Changes to a minibinder for a Lactiplantibacillus phage protein

The target is a phage protein from Lactiplantibacillus, and the sequence shown may be one domain of it: MSDVIKLEVPSDSMTFEIGDKSYTVSFADKSFAVFTDQYNDIKMAEVKLQQELHHRSVELTDKEAQLEKDMINEPMTALDHKKQILQRRYLRMYDDIQNKYKLEAKERFYQLLDGMFGKNAGKELYHTCNDSMVVFAKVVAQIMINVEQHTDISDYRDKYLQSITELRKNEQ
The starting binder, a 65-residue minibinder, is: MKFPFFFFFFKAEEIKEKLKRDGGDSDDSVRREIRLLRLLFEKMNNGSEESIKKLIRALRFFFNR

Predicted structure:
């Protein structure tokens, strides 16, 4: 008779209570790799947005400086008028860039949340957030912080717990 | 993971919406919005967590006093 040691395999999943509903994610290796990649895509898209907005802001500054040089002998009121035309054009351009990003970000959040929690989870959670991308982004970030803590090495966990404690103090 | 970096764009959007409601479409409002956006976009691109926290705090003072 051979000695047999039975080891109980713990369930490797995480359940979130959000609003009145529960959402469960599995940490099977393939699922974890997929939503980790999707989350990294979300982060990279925001970096690209930040770079584009900054580029356009520098571009406006350069165009304003060129106007000042071109109009050195013109009245200040004429210069100011042309600067305001540029400024209004760039405000519309910033709005267009940001609105495109918001629509794309919402779809990326849907894809991430649907992959983690099942079909239509993203749309459902967006409604729970009162159709607010600001609130929705905070919820997604909180989910991913907890996912990273759950899967993390214990030494690294202490660093993230400190960050979460500080964030909760600042959020009200 | 850096919370201020991930949330910063949507926090700036919230501030921008408040500014539009308060200022309307006057020439002074346009000029003020451009100054604020230039500062926001520069600090966002510089990217350090410390810089972003300072900017968020400054914007809260500007709008909330």
């Amino acid at each position: 008779m051979s000695d047999v040691i039975k080891l109980e395999v713990p369930s490797d999943s995480m359940t979130f209570e959000i609003g009145d509903k529960s959402y469960t994610v599995s940490f099977a290796d393939k699922s974890f790799a997929v939503f980790t990649d999707q989350y990294n895509d979300i982060k990279m898209a925001e970096v690209k947005l930040q770079q584009e907005l900054h580029h356009r802001s520098v571009e406006l500054t350069d165009k304003e400086a060129q106007l000042e040089k071109d109009m050195i002998n013109e009245p200040m009121t004429a210069l100011d008028h042309k600067k305001q035309i540029l400024q209004r054009r760039y405000l519309r351009m910033y709005d267009d860039i940001q609105n495109k990003y918001k629509l794309e970000a919402k779809e990326r959040f849907y894809q991430l949340l649907d992959g983690m929690f099942g079909k239509n989870a993203g749309k459902e959670l967006y409604h729970t957030c009162n159709d607010s991308m600001v609130v929705f982004a905070k919820v997604v970030a909180q989910i991913m912080i907890n996912v990273e803590q759950h899967t993390d090495i214990s030494d690294y966990r202490d660093k993230y717990l400190q960050s979460i404690t500080e964030l909760r103090k600042n959020e009200q | 993971m850096k919370f201020p970096f991930f949330f910063f764009f949507f926090k700036a959007e919230e501030i921008k919406e408040k500014l539009k409601r308060d200022g309307g479409d006057s020439d002074d409002s346009v000029r003020r919005e451009i100054r604020l956006l230039r500062l926001l976009f520069e600090k966002m691109n510089n990217g350090s967590e410390e810089s972003i926290k300072k900017l968020i705090r400054a914007l809260r003072f500007f709008f909330n006093r």
Every structure and every shift in binding described here comes from computation, and none has been measured in a laboratory.

The first variant changes alanine 12 to leucine, in the binder's first helix. The binder with this change is predicted to outbind the starting design, by a clear margin. The starting design's modelled pose is too uncertain to say what Ala12 touches. In the new model, Leu12 rests against the target's Gln98. A likely reason for the gain is size: leucine offers far more surface than alanine's single methyl group. The change is kept, and this binder becomes the template.

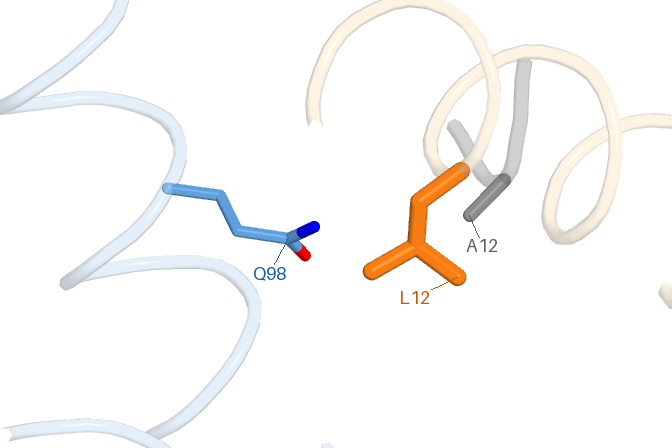
Close-up of alanine 12 to leucine, with the old side chain in gray, the new one in orange and the target's Gln98 in blue. Each close-up shows one of several predicted models, with close polar atoms joined by dashes; some don't hold up in repeat predictions, and the text doesn't count them.

Next, phenylalanine 9 to tryptophan, also in the first helix. When this change enters the template, predicted binding holds about steady. Phe9 lies against the target's Tyr101, and its backbone hydrogen-bonds to Glu46. Trp9 keeps Tyr101 and adds Met133 and Ala137, while its backbone bond moves to Gln98. Both side chains are large and aromatic, which may be why the swap matters little. The template keeps Phe9.

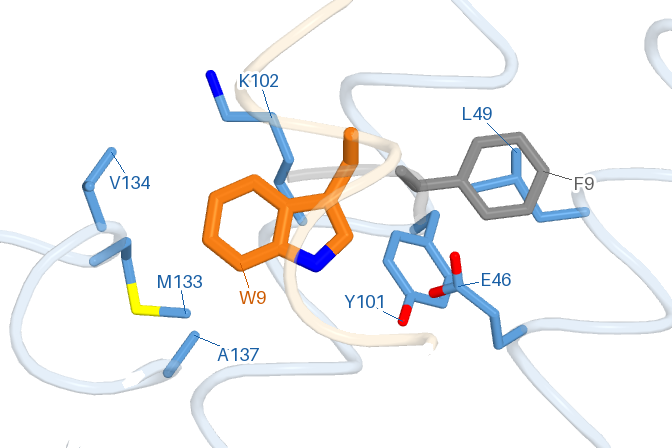
Close-up of phenylalanine 9 to tryptophan, with target residues Glu46, Leu49, Tyr101, Lys102, Met133, Val134 and Ala137.

The next change is phenylalanine 5 to valine, in the loop that leads into the first helix. This variant probably binds more strongly, a plain improvement in the prediction. Phe5 sits on the target's Glu46 and Val47; Val5 instead meets Ala141 and Ile145. A small, nonpolar side chain plausibly suits that pair. The gain has a cost, since the neighboring Phe6 loses its contacts with Tyr39, Ile42 and Phe109. Valine 5 joins leucine 12 in the template.

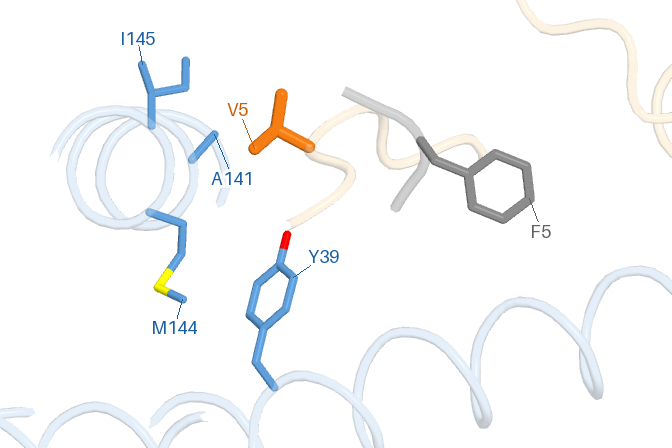
Close-up of phenylalanine 5 to valine, with the old binder laid onto the new pose and target residues Tyr39, Ala141, Met144 and Ile145.

Now phenylalanine 41 to leucine, in the binder's second helix. This change is predicted to compromise affinity for the target severely. In the template, Phe41 packs against the target's Leu53, Ser57 and Tyr94. With leucine, the model no longer settles on a trustworthy pose, so no replacement contacts can be described. Leucine is smaller and lacks the aromatic ring, and it may simply fill this spot too poorly. Phe41 stays.

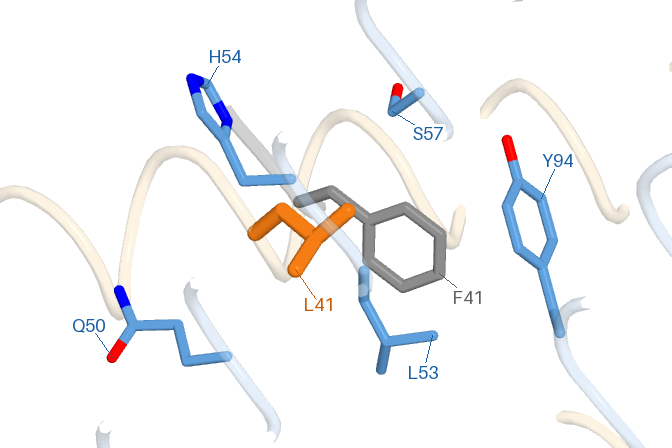
Close-up of phenylalanine 41 to leucine, with target residues Gln50, Leu53, His54, Ser57 and Tyr94.

The following variant carries three changes: phenylalanine 10 to isoleucine and glutamate 13 to isoleucine, both in the first helix, and aspartate 27 to proline at the second helix. With all three adopted, the binder is predicted to hold the target much more tightly. Phe10 touches the target's Phe109, Met133, Val134 and Ala137, whereas Ile10 touches Ala137 and Lys138. Glu13 forms a salt bridge with Lys102; Ile13 gives that up and rests on Val134. Asp27 loses its salt bridge with Arg88, though the backbone at 27 still hydrogen-bonds to Gln84. Phe6 also regains Tyr39, Ile42 and Phe109. Greasy contact with Val134 may repay the lost charge pairing, but the three changes arrive together and the credit cannot be divided. All three enter the template.

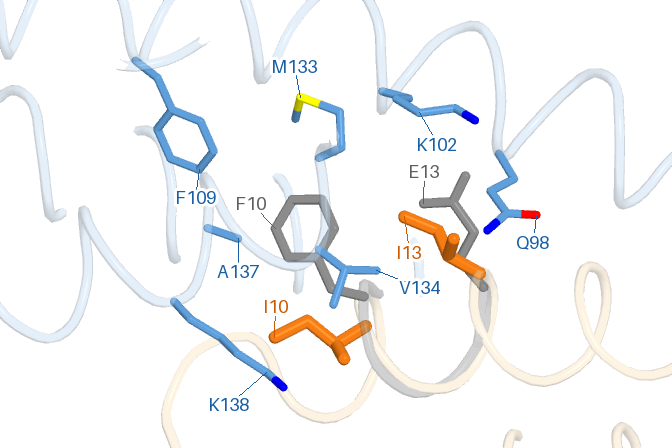
Close-up of phenylalanine 10 to isoleucine and glutamate 13 to isoleucine, with target residues Gln98, Lys102, Phe109, Met133, Val134, Ala137 and Lys138.

Another triple follows: lysine 16 to glutamine in the first helix, with leucine 37 to isoleucine and asparagine 45 to leucine in the second. The binder with these changes is predicted to underperform the template by a wide margin. Lys16 makes only slight contact with the target's Asp95 and Gln98, while Gln16 hydrogen-bonds to both. Position 37 stays on Tyr94 either way. Asn45 hydrogen-bonds to Gln50, and leucine, whose side chain cannot form such a bond, loses that contact. That loss may contribute, but the variant does not show which change does the harm. None is kept.

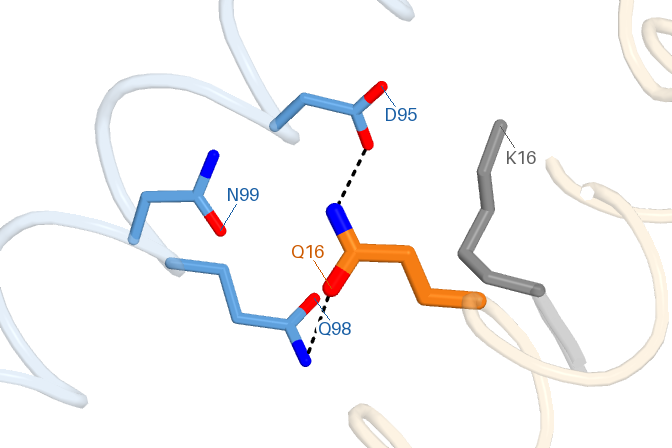
Close-up of lysine 16 to glutamine, with target residues Asp95, Gln98 and Asn99.

The next variant returns to position 12, changing leucine 12 to asparagine. The predicted affinity for the target gets a clear boost. Both side chains lie against the target's Gln98, so the contact is the same but its character differs: asparagine is polar, like Gln98 itself, and probably a better match for it. Nearby, Ile13 picks up Lys102 and Glu14 picks up Val134. Asparagine 12 goes into the template.

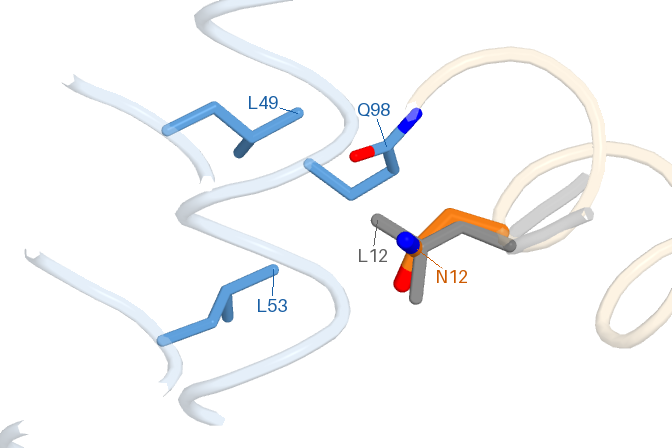
Close-up of leucine 12 to asparagine, with target residues Leu49, Leu53 and Gln98.

Phenylalanine 41 to leucine is now tried in this newer template. The variant probably binds far less strongly. This time the pose is clear: Phe41 lies on the target's Leu53, Ser57 and Tyr94, and Leu41 lies on Gln50, Leu53 and His54. The contact with Tyr94 disappears, and losing one aromatic ring against another is a reasonable explanation. Phe41 remains.

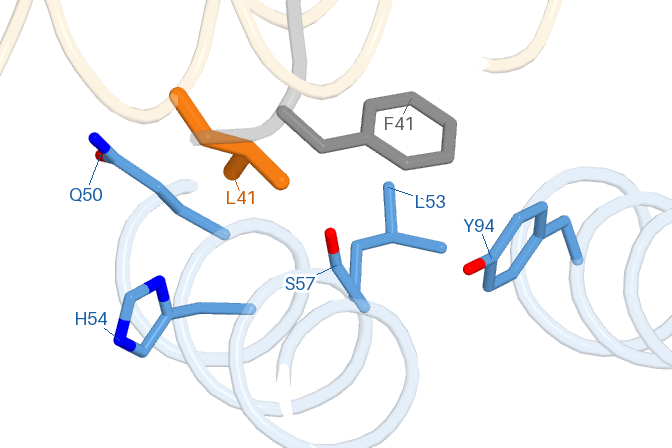
Close-up of phenylalanine 41 to leucine in the newer template, with target residues Gln50, Leu53, His54, Ser57 and Tyr94.

Then phenylalanine 8 to tyrosine, in the first helix. Once this change is made, the binder is expected to hold the target much more loosely. Phe8 packs on the target's Glu46, Leu49, Gln50 and Leu53, and its backbone hydrogen-bonds to Glu46. Tyr8 keeps only Gln50. Tyrosine is phenylalanine plus a polar hydroxyl, which probably sits badly beside the two leucines. Phe8 stays.

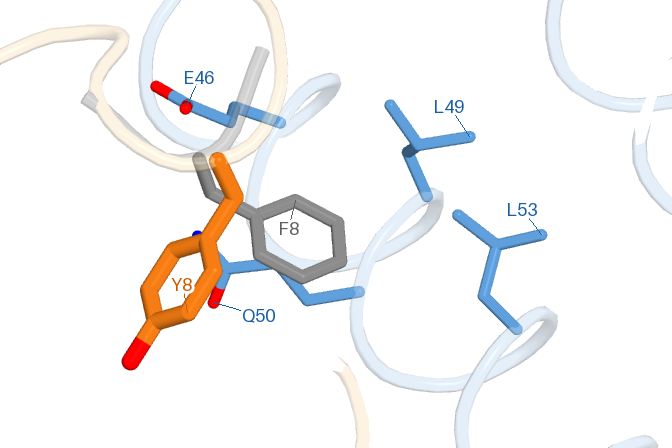
Close-up of phenylalanine 8 to tyrosine, with target residues Glu46, Leu49, Gln50 and Leu53.

Lysine 16 to glutamine comes next, alone. When it enters the template, predicted binding declines sharply. Lys16 hydrogen-bonds to the target's Asn99; Gln16 leans on Gln98 instead. Glutamine also lacks lysine's positive charge, which may be useful with the target's Asp95 close by. Elsewhere, the binder's Glu42 loses its hydrogen bond to Ser57. Lys16 is retained.

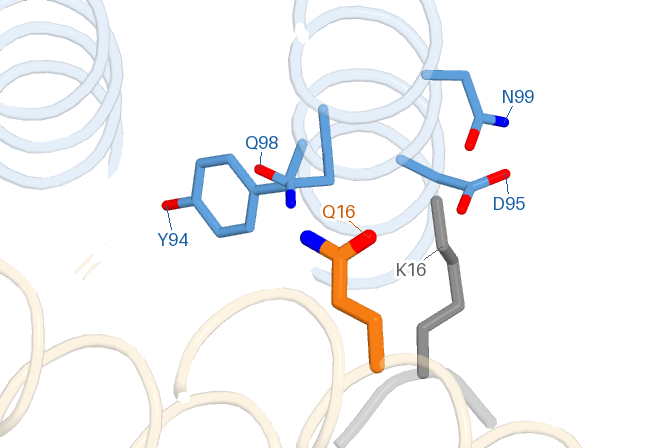
Close-up of lysine 16 to glutamine on its own, with target residues Tyr94, Asp95, Gln98 and Asn99.

The next variant combines lysine 16 to glutamine with glutamate 33 to arginine and leucine 37 to isoleucine, the last two in the second helix. It is predicted to fall far short of the template. Gln16 has only a faint contact with Gln98. Arg33 stays on the target's Leu91, as Glu33 does, and adds a salt bridge with Asp95. Position 37 keeps Tyr94. The new salt bridge evidently does not rescue the prediction, and the blame cannot be split among the three. The template is unchanged.

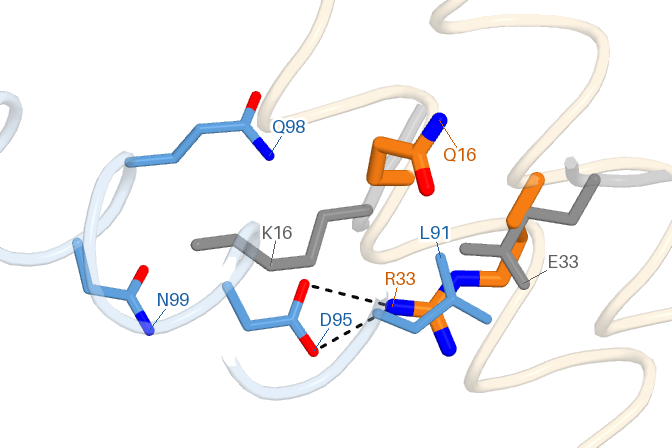
Close-up of lysine 16 to glutamine and glutamate 33 to arginine, with target residues Leu91, Asp95, Gln98 and Asn99.

Lysine 53 to isoleucine moves to the binder's third helix. This change is predicted to compromise affinity, plainly though not drastically. Neither Lys53 nor Ile53 has a steady contact with the target, so the interface does not explain the result. Lys53 stays.

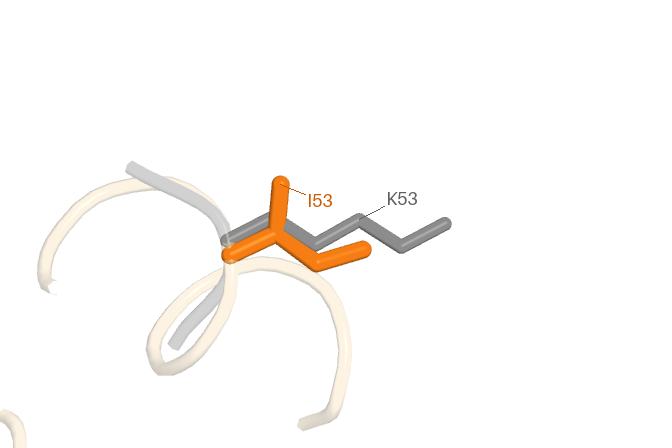
Close-up of lysine 53 to isoleucine, where no target residue is close enough to be drawn.

Leucine 37 to isoleucine is then tested by itself. The variant probably binds much less strongly. Both side chains pack on the target's Tyr94, and they are equal in size and equally greasy, differing only in how they branch. Around them, Phe41 loses its own contact with Tyr94 and the backbone at Pro27 loses its hydrogen bond to Gln84. The shape of the side chain may therefore matter here, though the contacts at 37 do not prove it. Leu37 stays.

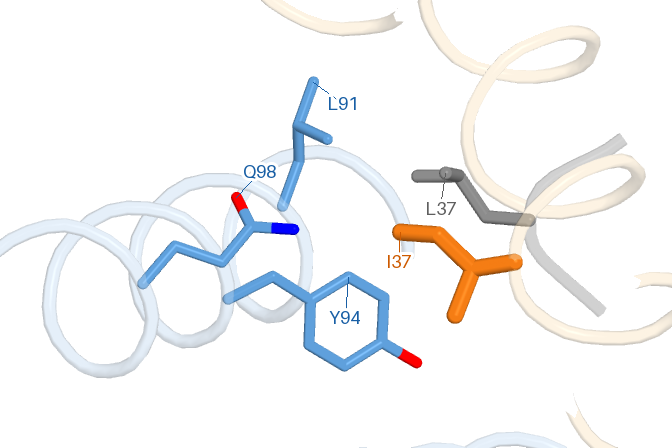
Close-up of leucine 37 to isoleucine, with target residues Leu91, Tyr94 and Gln98.

Methionine 44 to alanine, also in the second helix, is the next change. With it, the binder is predicted to hold the target far more loosely. Met44 grazes the target's Gln50, and Ala44 actually sits more firmly against it, so the local contact does not account for the drop. The losses appear elsewhere: Val5 leaves Ala141, Phe6 leaves Tyr39, and the backbone of Phe8 leaves Glu46. Met44 is kept.

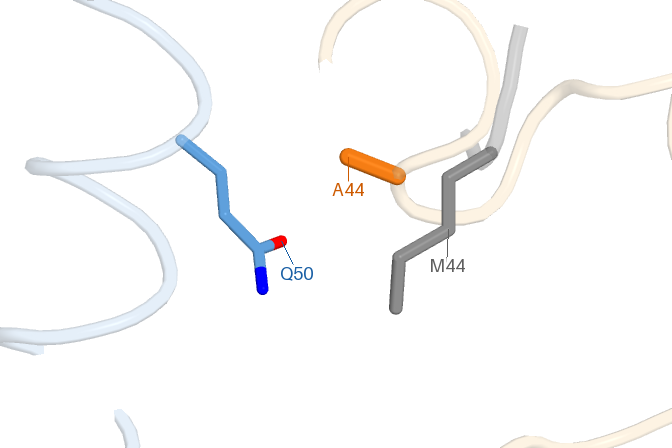
Close-up of methionine 44 to alanine, with the old binder laid onto the new pose and the target's Gln50.

Another triple pairs lysine 16 to glutamine and phenylalanine 41 to leucine with asparagine 46 to threonine, in the second helix. Its predicted binding is far below the template's. Gln16 hydrogen-bonds to the target's Asp95 and Asn99, so it can find polar partners here. Leu41 again trades Ser57 and Tyr94 for Gln50 and His54. Position 46 has no steady target contact before or after. The lost aromatic ring probably hurts, but the separate effects stay tangled. Nothing is carried forward.

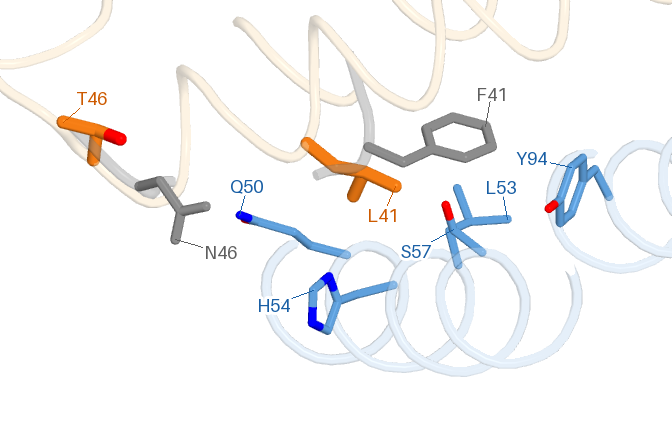
Close-up of phenylalanine 41 to leucine and asparagine 46 to threonine, with target residues Gln50, Leu53, His54, Ser57 and Tyr94.

The next variant joins lysine 16 to glutamine, glutamate 33 to arginine and phenylalanine 41 to leucine. The binder is predicted to underperform the template, clearly but less severely than the previous triple. Gln16 merely brushes Leu91, having lost Asn99. Arg33 keeps Leu91 and gains a salt bridge with Asp95. Leu41 touches Gln50 and Leu53, without Tyr94. The new charge pair may offset some of the damage, but this combination cannot establish that. The template stands.

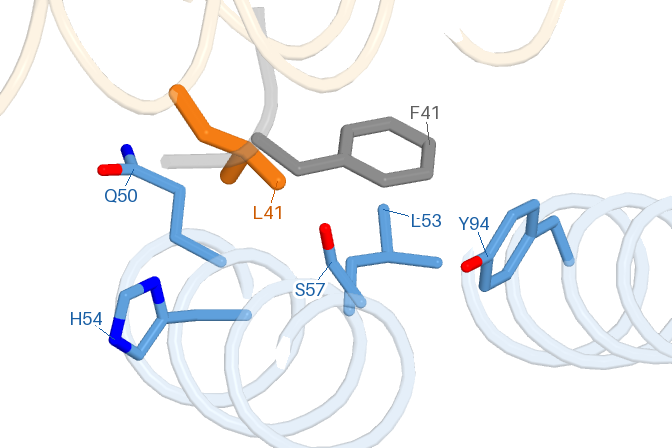
Close-up of phenylalanine 41 to leucine within the triple variant, with target residues Gln50, Leu53, His54, Ser57 and Tyr94.

Glutamate 33 to arginine is then made alone. Predicted affinity for the target suffers, by a plain margin. Both side chains pack on Leu91, and this time Arg33 forms no salt bridge with Asp95. Meanwhile the binder's Asp25 loses its salt bridge with the target's Arg88. Reversing the charge at 33 may disturb the balance of charges nearby, though the contacts leave this uncertain. Glu33 stays.

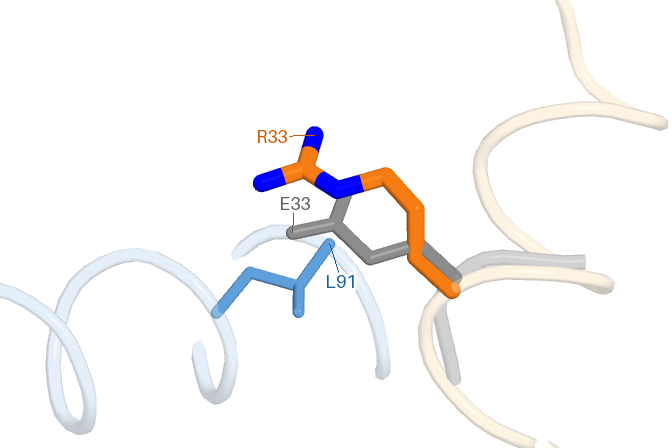
Close-up of glutamate 33 to arginine, with the target's Leu91.

The best design overall is therefore the template set by leucine 12 to asparagine. It differs from the start by valine 5, isoleucine 10, asparagine 12, isoleucine 13 and proline 27, and is predicted to bind far better: MKFPVFFFFIKNIEIKEKLKRDGGDSPDSVRREIRLLRLLFEKMNNGSEESIKKLIRALRFFFNR

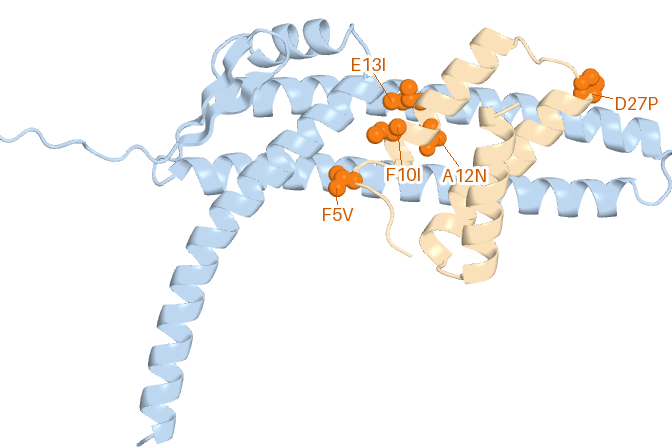
The whole final complex, with the target in pale blue, the binder in pale orange and the side chains that differ from the start as orange spheres.

What this target wants, as far as the predictions go, is a greasy first helix and a carefully filled second one. At position 8 they favor phenylalanine, nonpolar against the target's Leu49 and Leu53, over tyrosine. Position 9 accepts phenylalanine or tryptophan about equally, though this was tried only in an early template. In the loop, a small nonpolar valine at 5 is favored over phenylalanine. Isoleucines at 10 and 13, near Val134, come with a large gain, but they were tested only together and with proline 27. Position 12 favors a side chain that reaches Gln98, and a polar one over a greasy one. Lysine is favored at 16: glutamine alone is much worse, even though it can find hydrogen bonds in some variants. In the second helix, phenylalanine 41 against Tyr94 and leucine 37 beside it look worth protecting, since even greasy replacements are predicted to cost a great deal. Glutamate 33 and methionine 44 are also best left alone, for reasons the contacts do not settle. Asparagine 45, bonded to Gln50, is probably worth keeping, but its replacement was tried only alongside other changes. Finally, a new hydrogen bond or salt bridge is no guarantee of a better prediction, and a residue without target contacts, such as lysine 53, can still matter.